Side-chain requirements of a minibinder against Helicobacter DsbA

The site on the Helicobacter thiol:disulfide interchange protein DsbA poses a problem of mixed chemistry: proline and aromatic rings lie among basic side chains and polar backbone groups. A binder, here one of 66 residues, has to cover nonpolar surface without leaving the neighboring polar groups short of partners. The structures and binding effects described, however plausible, are computed rather than measured.

Target sequence: MLFSSALAQAQMQAQIAEGEDYITLQEPLPNAQNTLIEVYSYACPFCYKYSKILPQVIENLPQGMVFKPYHLEQKGSYGKSANLVFAALITIDENKGVDINDEKLSAFQKAKRAYFDEYHMKKNRWKNGADEAGFVQSGLKAAGVSDEEYRLALEQPRAKELLKEWGSSYKIALVQGIPAFVVNGKYLIKTNAIKSIEDLSAKIKELAEK

Starting binder: MKVTLEDLEDAIESSPEGLDPEVARKARQLLRRSKSPREFVRLMEGSGDFSEGYVRLYYELVYGEQ

The two are predicted to dock like this:
Amino acid sequence: MLFSSALAQAQMQAQIAEGEDYITLQEPLPNAQNTLIEVYSYACPFCYKYSKILPQVIENLPQGMVFKPYHLEQKGSYGKSANLVFAALITIDENKGVDINDEKLSAFQKAKRAYFDEYHMKKNRWKNGADEAGFVQSGLKAAGVSDEEYRLALEQPRAKELLKEWGSSYKIALVQGIPAFVVNGKYLIKTNAIKSIEDLSAKIKELAEK
Amino acid sequence: MKVTLEDLEDAIESSPEGLDPEVARKARQLLRRSKSPREFVRLMEGSGDFSEGYVRLYYELVYGEQ
């Protein structure tokens, strides 16, 4: 009994299965070692739901692992505008030494929450594509960022780099949909197999060691 | 956080399992027959056409947190 119990426990902790718990991407994402990438959209109901637990998931990441938000421009009428806003705001946060995961201080987090709440709780659609200016302003006002700061940040190499990186989001979204969690740029976690925050964090940790 | 039938249509479009065209088609067919979000989840559970994990995602979206 003691030997069986110890072996069963070790097997359960080591037993995540390709196909059941994750998919190995055919082409690994570049520059993604020691990262957790989330592909998401402001207009995605499941992404909104997961946004509530994401801070705990990030807190539980293995030491040295960096979280990277990848916004998918192909969902929602304003996906491209949201990419521009988010890339600029992350750039602004980084220029000021603000952690983009800080829910209180990050301009990115403030805009992301505002878009999530406006879209999913308040059902604001900004006229389904006819009010791009209103969409952009909603994010900037929530972030406390001026139009000039926004435009200057978009010209910086960092913002352009972020937008280029997020170009990979579509091919990831085509595999399983969103939200999509990718470990080390190689292992796409099957979201329908996640049973809890603790389960997700355990899977990330195990995949990070591969 | 009152999920509507329109929200569920949007969720199917972005669903983690719904990129299989047949799964998405079946889910949309059930949604068109549904009079409420809770009825949609009940029909998904009762149909046997969807994985336990996929049904759980919608159950948690409609009824609240896990």
């Amino acid at each position: 009994m003691l030997f069986s119990s110890a072996l069963a426990q070790a097997q359960m902790q080591a037993q995540i299965a390709e196909g059941e718990d994750y998919i190995t991407l055919q082409e690994p994402l570049p520059n993604a070692q020691n990262t957790l990438i989330e592909v998401y959209s402001y207009a995605c109901p499941f992404c909104y739901k997961y946004s509530k637990i994401l801070p705990q998931v990030i807190e539980n990441l293995p030491q040295g692992m960096v979280f990277k938000p990848y916004h998918l421009e192909q969902k929602g009428s304003y996906g491209k505008s949201a990419n521009l806003v988010f890339a600029a705001l992350i750039t602004i946060d980084e220029n000021k030494g603000v952690d983009i995961n800080d829910e209180k201080l990050s301009a990115f987090q403030k805009a992301k929450r505002a878009y999530f709440d406006e879209y999913h709780m308040k059902k604001n659609r900004w006229k389904n594509g006819a009010d791009e200016a209103g969409f952009v302003q909603s994010g900037l006002k929530a972030a406390g960022v001026s139009d000039e700061e926004y435009r200057l940040a978009l010209e910086q190499p960092r913002a352009k780099e972020l937008l280029k990186e997020w170009g990979s989001s579509y091919k990831i979204a085509l595999v399983q949909g969103i939200p999509a969690f990718v470990v080390n740029g190689k292992y796409l976690i099957k979201t329908n197999a996640i049973k809890s925050i603790e389960d997700l964090s355990a899977k990330i940790k195990e995949l990070a060691e591969k | 956080m009152k999920v509507t039938l329109e929200d569920l249509e949007d969720a199917i479009e972005s669903s983690p399992e719904g990129l299989d065209p047949e799964v998405a088609r079946k889910a949309r067919q059930l949604l068109r027959r549904s009079k409420s979000p809770r009825e949609f989840v009940r029909l998904m559970e009762g149909s046997g056409d969807f994985s336990e994990g996929y049904v759980r995602l919608y159950y948690e979206l409609v009824y609240g947190e896990q």

In the starting model, binder A11 (helix 1), S15 (the following loop) and L57, Y58 and L61 (helix 4) surround target F46. Binder D7, D10, E13 and E60 form salt bridges with the target's basic residues.

1. The design with S to E at position 51, L to Q at 57 and Y to F at 58 is set against the starting binder, and its predicted binding is about the same. Binder Q57 still rests on target F46 and trades packing on N192 for hydrogen bonds to N192 and the T191 backbone. Binder F58 keeps the F46 contact without a hydroxyl, loop residue 51 still only grazes target N192, and binder K2 gains a backbone hydrogen bond to target K123. The new bonds bring no net benefit, and the starting binder remains the running best.

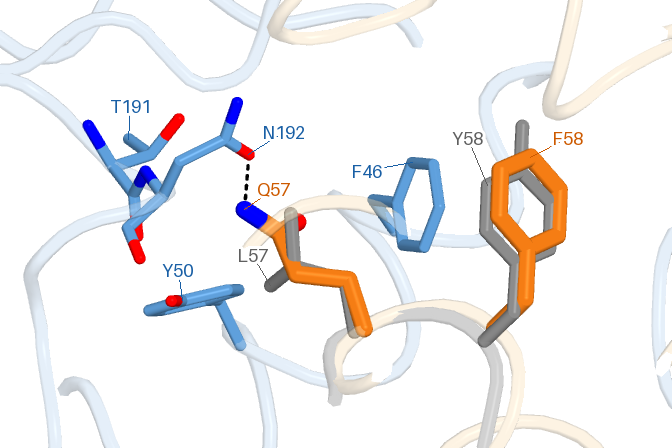
L to Q at 57 and Y to F at 58 are shown with old side chains gray, new ones orange and target F46, Y50, T191 and N192 blue. Each close-up shows one of several predicted models, with close polar atoms joined by dashes; a bond that most other predictions lack is treated as absent in the text.

2. Here L to F at position 61 is examined, and predicted binding is essentially unaffected. Both side chains reach from helix 4 to target P45 and F46, so either nonpolar group seems adequate. Elsewhere, binder S14 loses contact with target C44. The substitution is not kept.

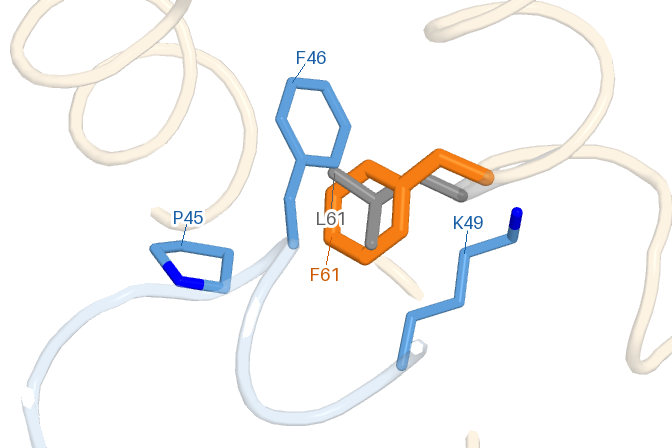
L to F at 61 is shown with target P45, F46 and K49.

3. With K to R at position 2, D to G at 7 and D to N at 10, predicted binding goes down sharply. In the running best, binder K2 only brushes the target, but D7 pairs with target K123 and R125, while D10 pairs with K75, hydrogen-bonds to Y119 and lies against P45. The variant cannot be placed reliably. Removing two helix 1 acids from a basic patch is a likely cause.

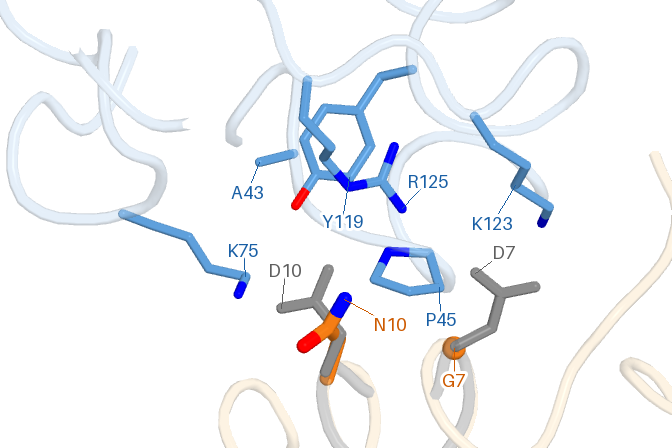
D to G at 7 and D to N at 10 are overlaid on the earlier pose near target K75, Y119, K123 and R125.

4. Combining D to G at position 7, D to A at 10 and P to S at 16 is predicted to weaken binding greatly. The same acids are removed, along with a loop proline that sits against target T191. No dependable complex emerges, and added flexibility from glycine and serine may compound the loss of charge.

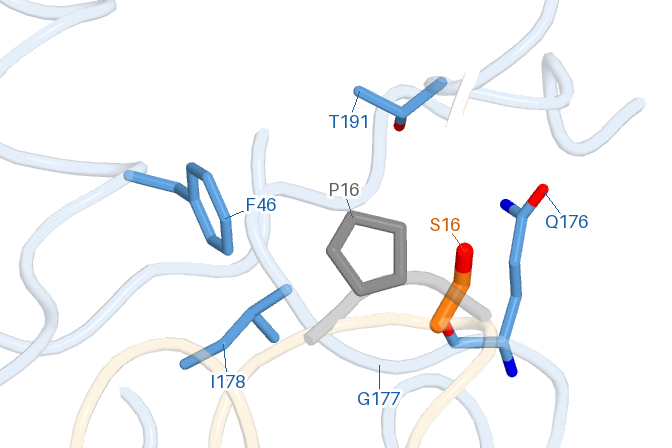
P to S at 16 is overlaid on the earlier pose near target F46, I178 and T191.

5. With S to V at position 15, the modelled association seems to deteriorate. This loop serine lies against target F46, and the valine design has no well-defined placement. Although valine is more hydrophobic, its branched side chain may crowd the ring or distort the loop.

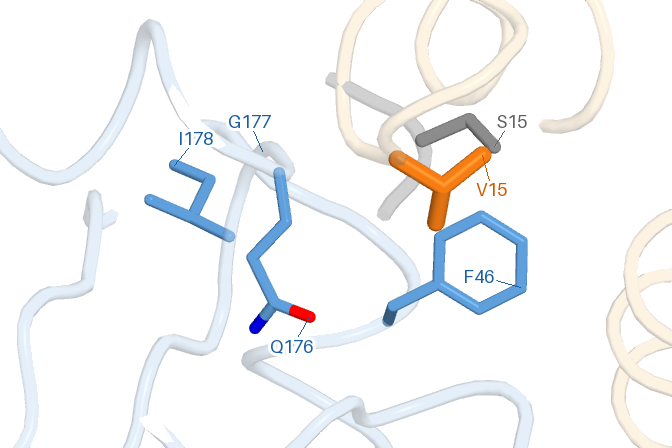
S to V at 15 is shown with target F46, Q176, G177 and I178.

6. The binder bearing L to D at position 61 is expected to stick less well than the running best. Its bound geometry is uncertain, but a carboxylate is costly to strip of water and probably a poor replacement for leucine against target P45 and F46.

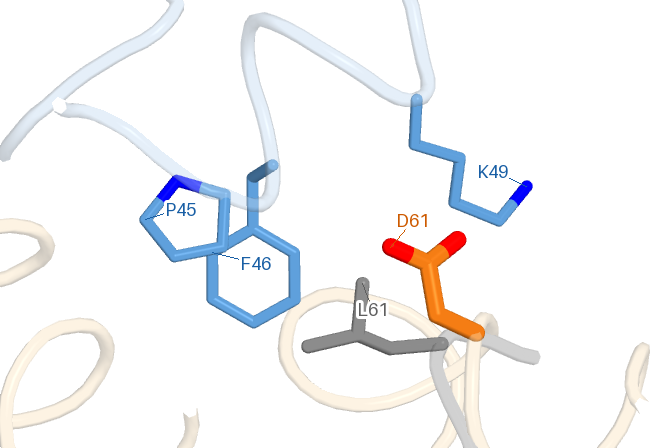
L to D at 61 is overlaid on the earlier pose near target P45, F46 and K49.

7. The design with R to F at position 56 and L to W at both 57 and 61 is compared with the running best, and its predicted binding is inferior. Phenylalanine cannot supply the hydrogen bonds that binder R56 makes to the backbone of target N192 and I194, and two tryptophans may overfill the space around target F46. Without a trustworthy structure, both explanations remain tentative.

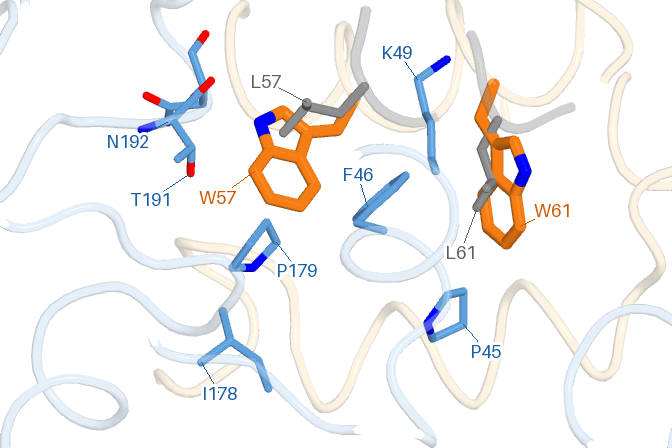
L to W at 57 and 61 is shown with target P45, F46, K49 and N192.

8. Here L to F at position 57 is examined alone, and it diminishes predicted binding. Leucine fits against target F46 and N192, whereas the variant's placement is unresolved. Since glutamine is tolerated in design 1, the difficulty is plausibly the bulk and rigidity of a ring.

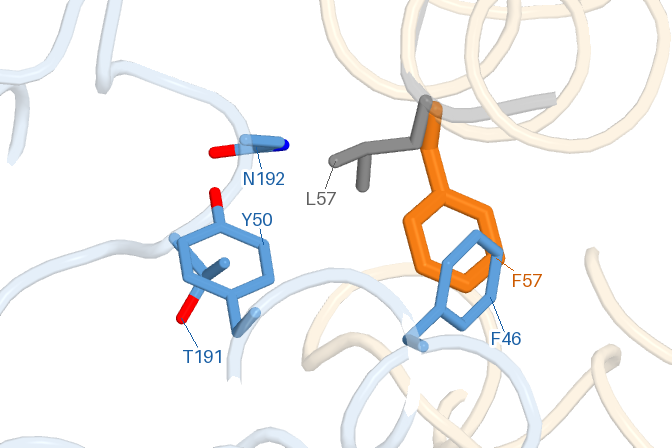
L to F at 57 is overlaid on the earlier pose near target F46, Y50 and N192.

9. For P to K at position 16, L to Q at 19 and G to Y at 53, computed binding goes down. In the running best, the binder loop sets P16 against target T191 and L19 against L174, Q176 and G177, while G53 in helix 4 skims target N192. The new contacts cannot be assigned; either a disturbed loop or added bulk at 53 could be responsible.

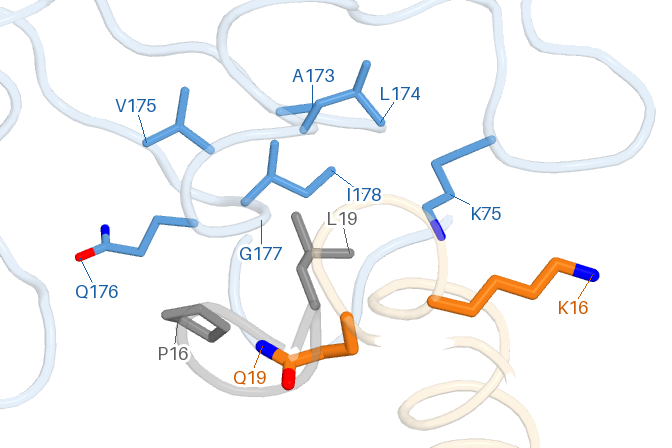
P to K at 16 and L to Q at 19 are shown with target L174, Q176, G177 and I178.

10. The substitution of L to R at position 19 is predicted to leave binding about the same. Leucine's packing gives way to a hydrogen bond between the backbones of binder R19 and target V175, and binder S14 loses contact with target C44. Gains and losses may cancel, and arginine is not carried forward.

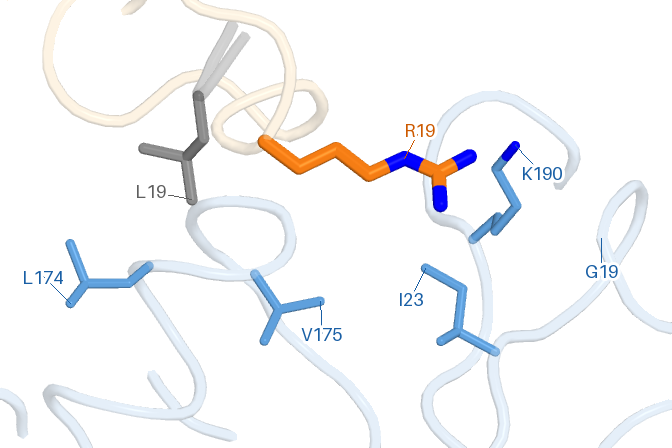
L to R at 19 is shown near target L174, V175 and K190, with the old binder overlaid on the new pose.

11. With T to S at position 4, D to T at 7 and D to Y at 10, the predicted association deteriorates severely. Binder T4 hardly meets target K123, so the missing aspartate salt bridges are again the likelier cause. No reliable complex is obtained, and because the two acids change together, their separate contributions are unknown.

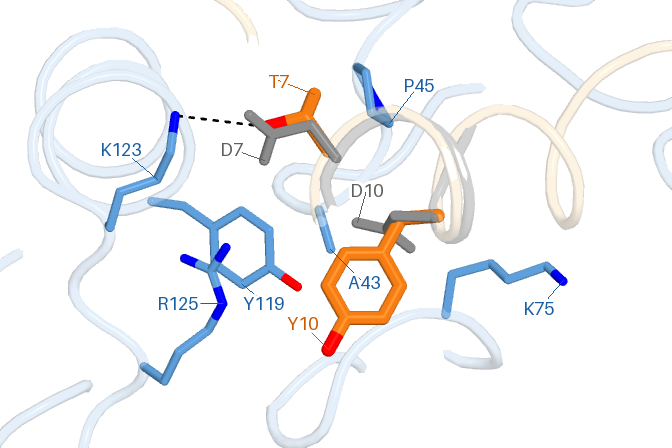
D to T at 7 and D to Y at 10 are shown with target K75, Y119, K123 and R125.

12. The binder bearing M to Y at position 1, Y to F at 54 and L to A at 61 is predicted to hold the target less well than the running best. Binder M1 originally lies on target Y48 and M121, and Y54 only skirts target N192. The variant's geometry is unclear. Alanine may cover too little of target P45 and F46, or tyrosine may fit less readily than flexible methionine.

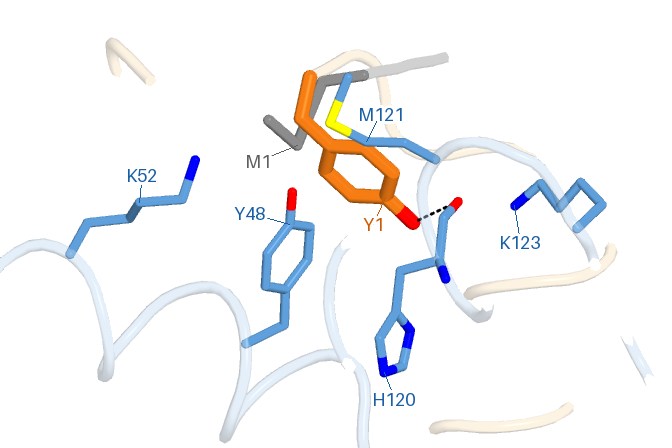
M to Y at 1 is shown with target Y48, H120 and M121.

13. The design with T to D at position 4, E to D at 13 and L to H at 19 is set against the running best, and its predicted binding is superior. All three lie in binder loops. H19 shifts onto target V175, residue 4 stays marginal to target K123, and the shorter D13 gives up the salt bridge to target K75. Binder E17 gains packing against target N192. These mixed changes do not clearly explain the gain, and all three substitutions are carried forward.

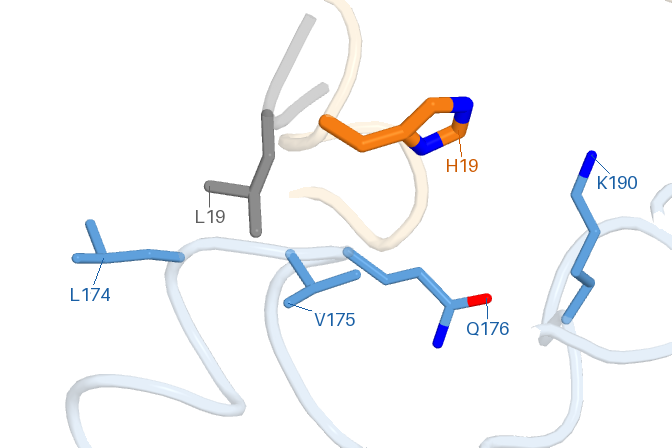
L to H at 19 is shown near target L174, V175 and Q176, with the old binder overlaid on the new pose.

14. Here R to S at position 56 is examined on the new running best, and predicted binding is diminished. Arginine hydrogen-bonds to the backbone of target N192 and I194, whereas serine makes no lasting contact, probably for lack of reach. The salt bridge from binder E60 to target K49 also disappears. R56 is retained.

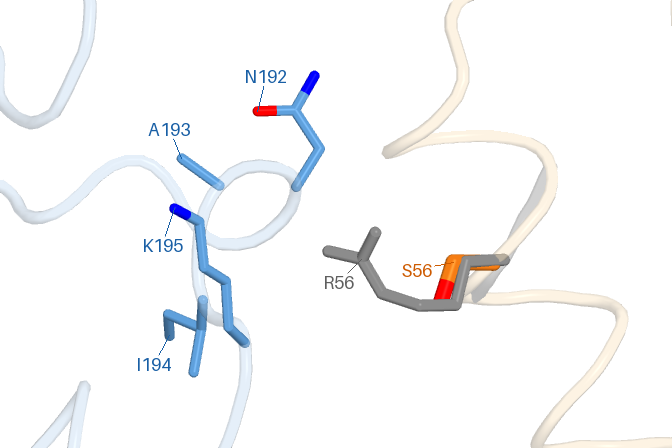
R to S at 56 is shown with target N192, A193, I194 and K195.

15. With S to Q at position 14, predicted binding goes up. This loop residue gives up packing on target C44 and I178 but keeps its backbone pairing with I178, and its longer side chain hydrogen-bonds to the backbone of target Q74. Binder P16 now meets target I178, and binder H19 gains packing and a hydrogen bond with target Q176, suggesting a better-seated loop. This design becomes the running best.

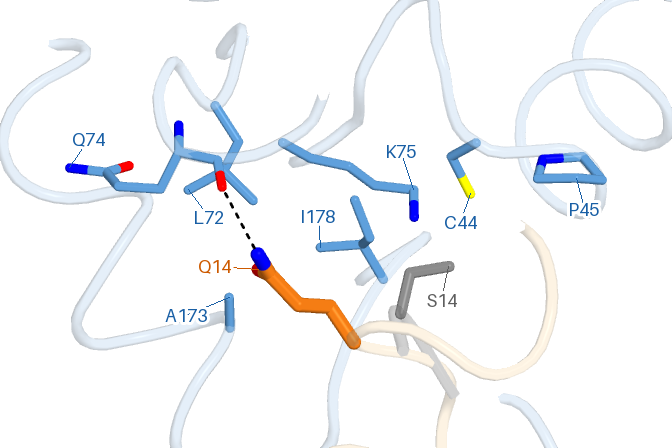
S to Q at 14 is shown with target C44, Q74, K75 and I178.

16. The substitution of G to D at position 64 is predicted to strengthen binding greatly, and it is kept. Glycine, near the binder's C terminus, has no persistent contact, and aspartate only just reaches target K49. Charge attraction or a less flexible tail may help, but so slight a contact does not explain so large a gain.

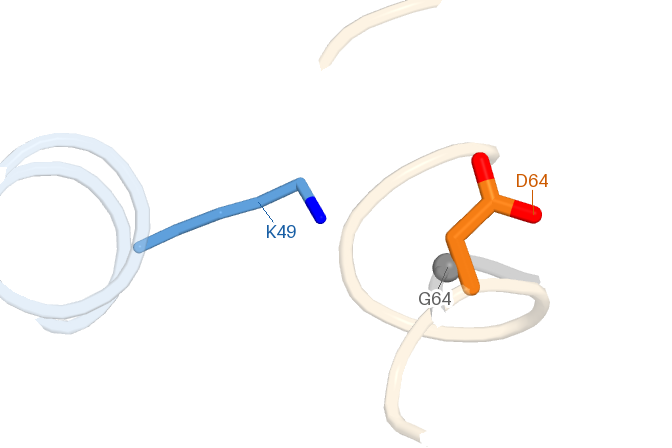
G to D at 64 is shown with target K49.

Design 16 is the best overall. It carries D4, D13, Q14, H19 and D64, has a confidently modelled interface, and is predicted to bind far better than the starting binder.

Final binder: MKVDLEDLEDAIDQSPEGHDPEVARKARQLLRRSKSPREFVRLMEGSGDFSEGYVRLYYELVYDEQ

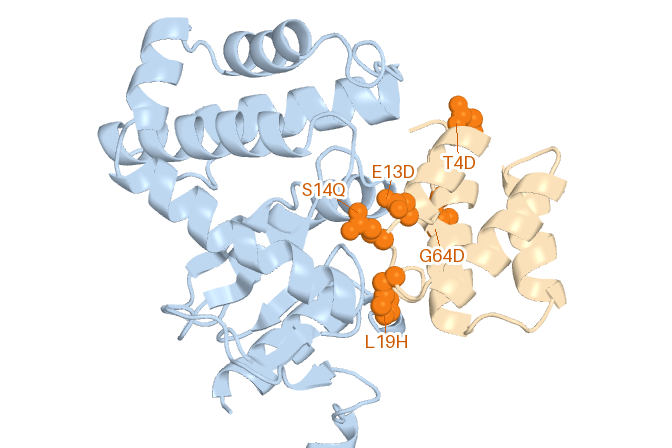
The final complex is shown with the target pale blue, the binder pale orange and the side chains that differ from the start as orange spheres.

The predictions favor a compact, largely nonpolar cover for target P45 and F46, built from binder A11, S15, L57, Y58 and L61, with M1 on target Y48 and M121. Position 61 accepts leucine or phenylalanine, whereas aspartate there, an aromatic ring at 57 and valine at 15 are disfavored.

Around this center, they favor acids facing the target's basic residues: binder D7 toward K123 and R125, D10 and D13 toward K75 (D13 forms a salt bridge in the final model), and D64 near K49. The largest predicted losses all involve replacing D7 and D10 together. They also favor polar side chains long enough to reach the target backbone, with glutamine at 14 and arginine at 56 each preferred to serine. Position 19 appears more permissive, with histidine lying against target V175 and Q176 in the final design.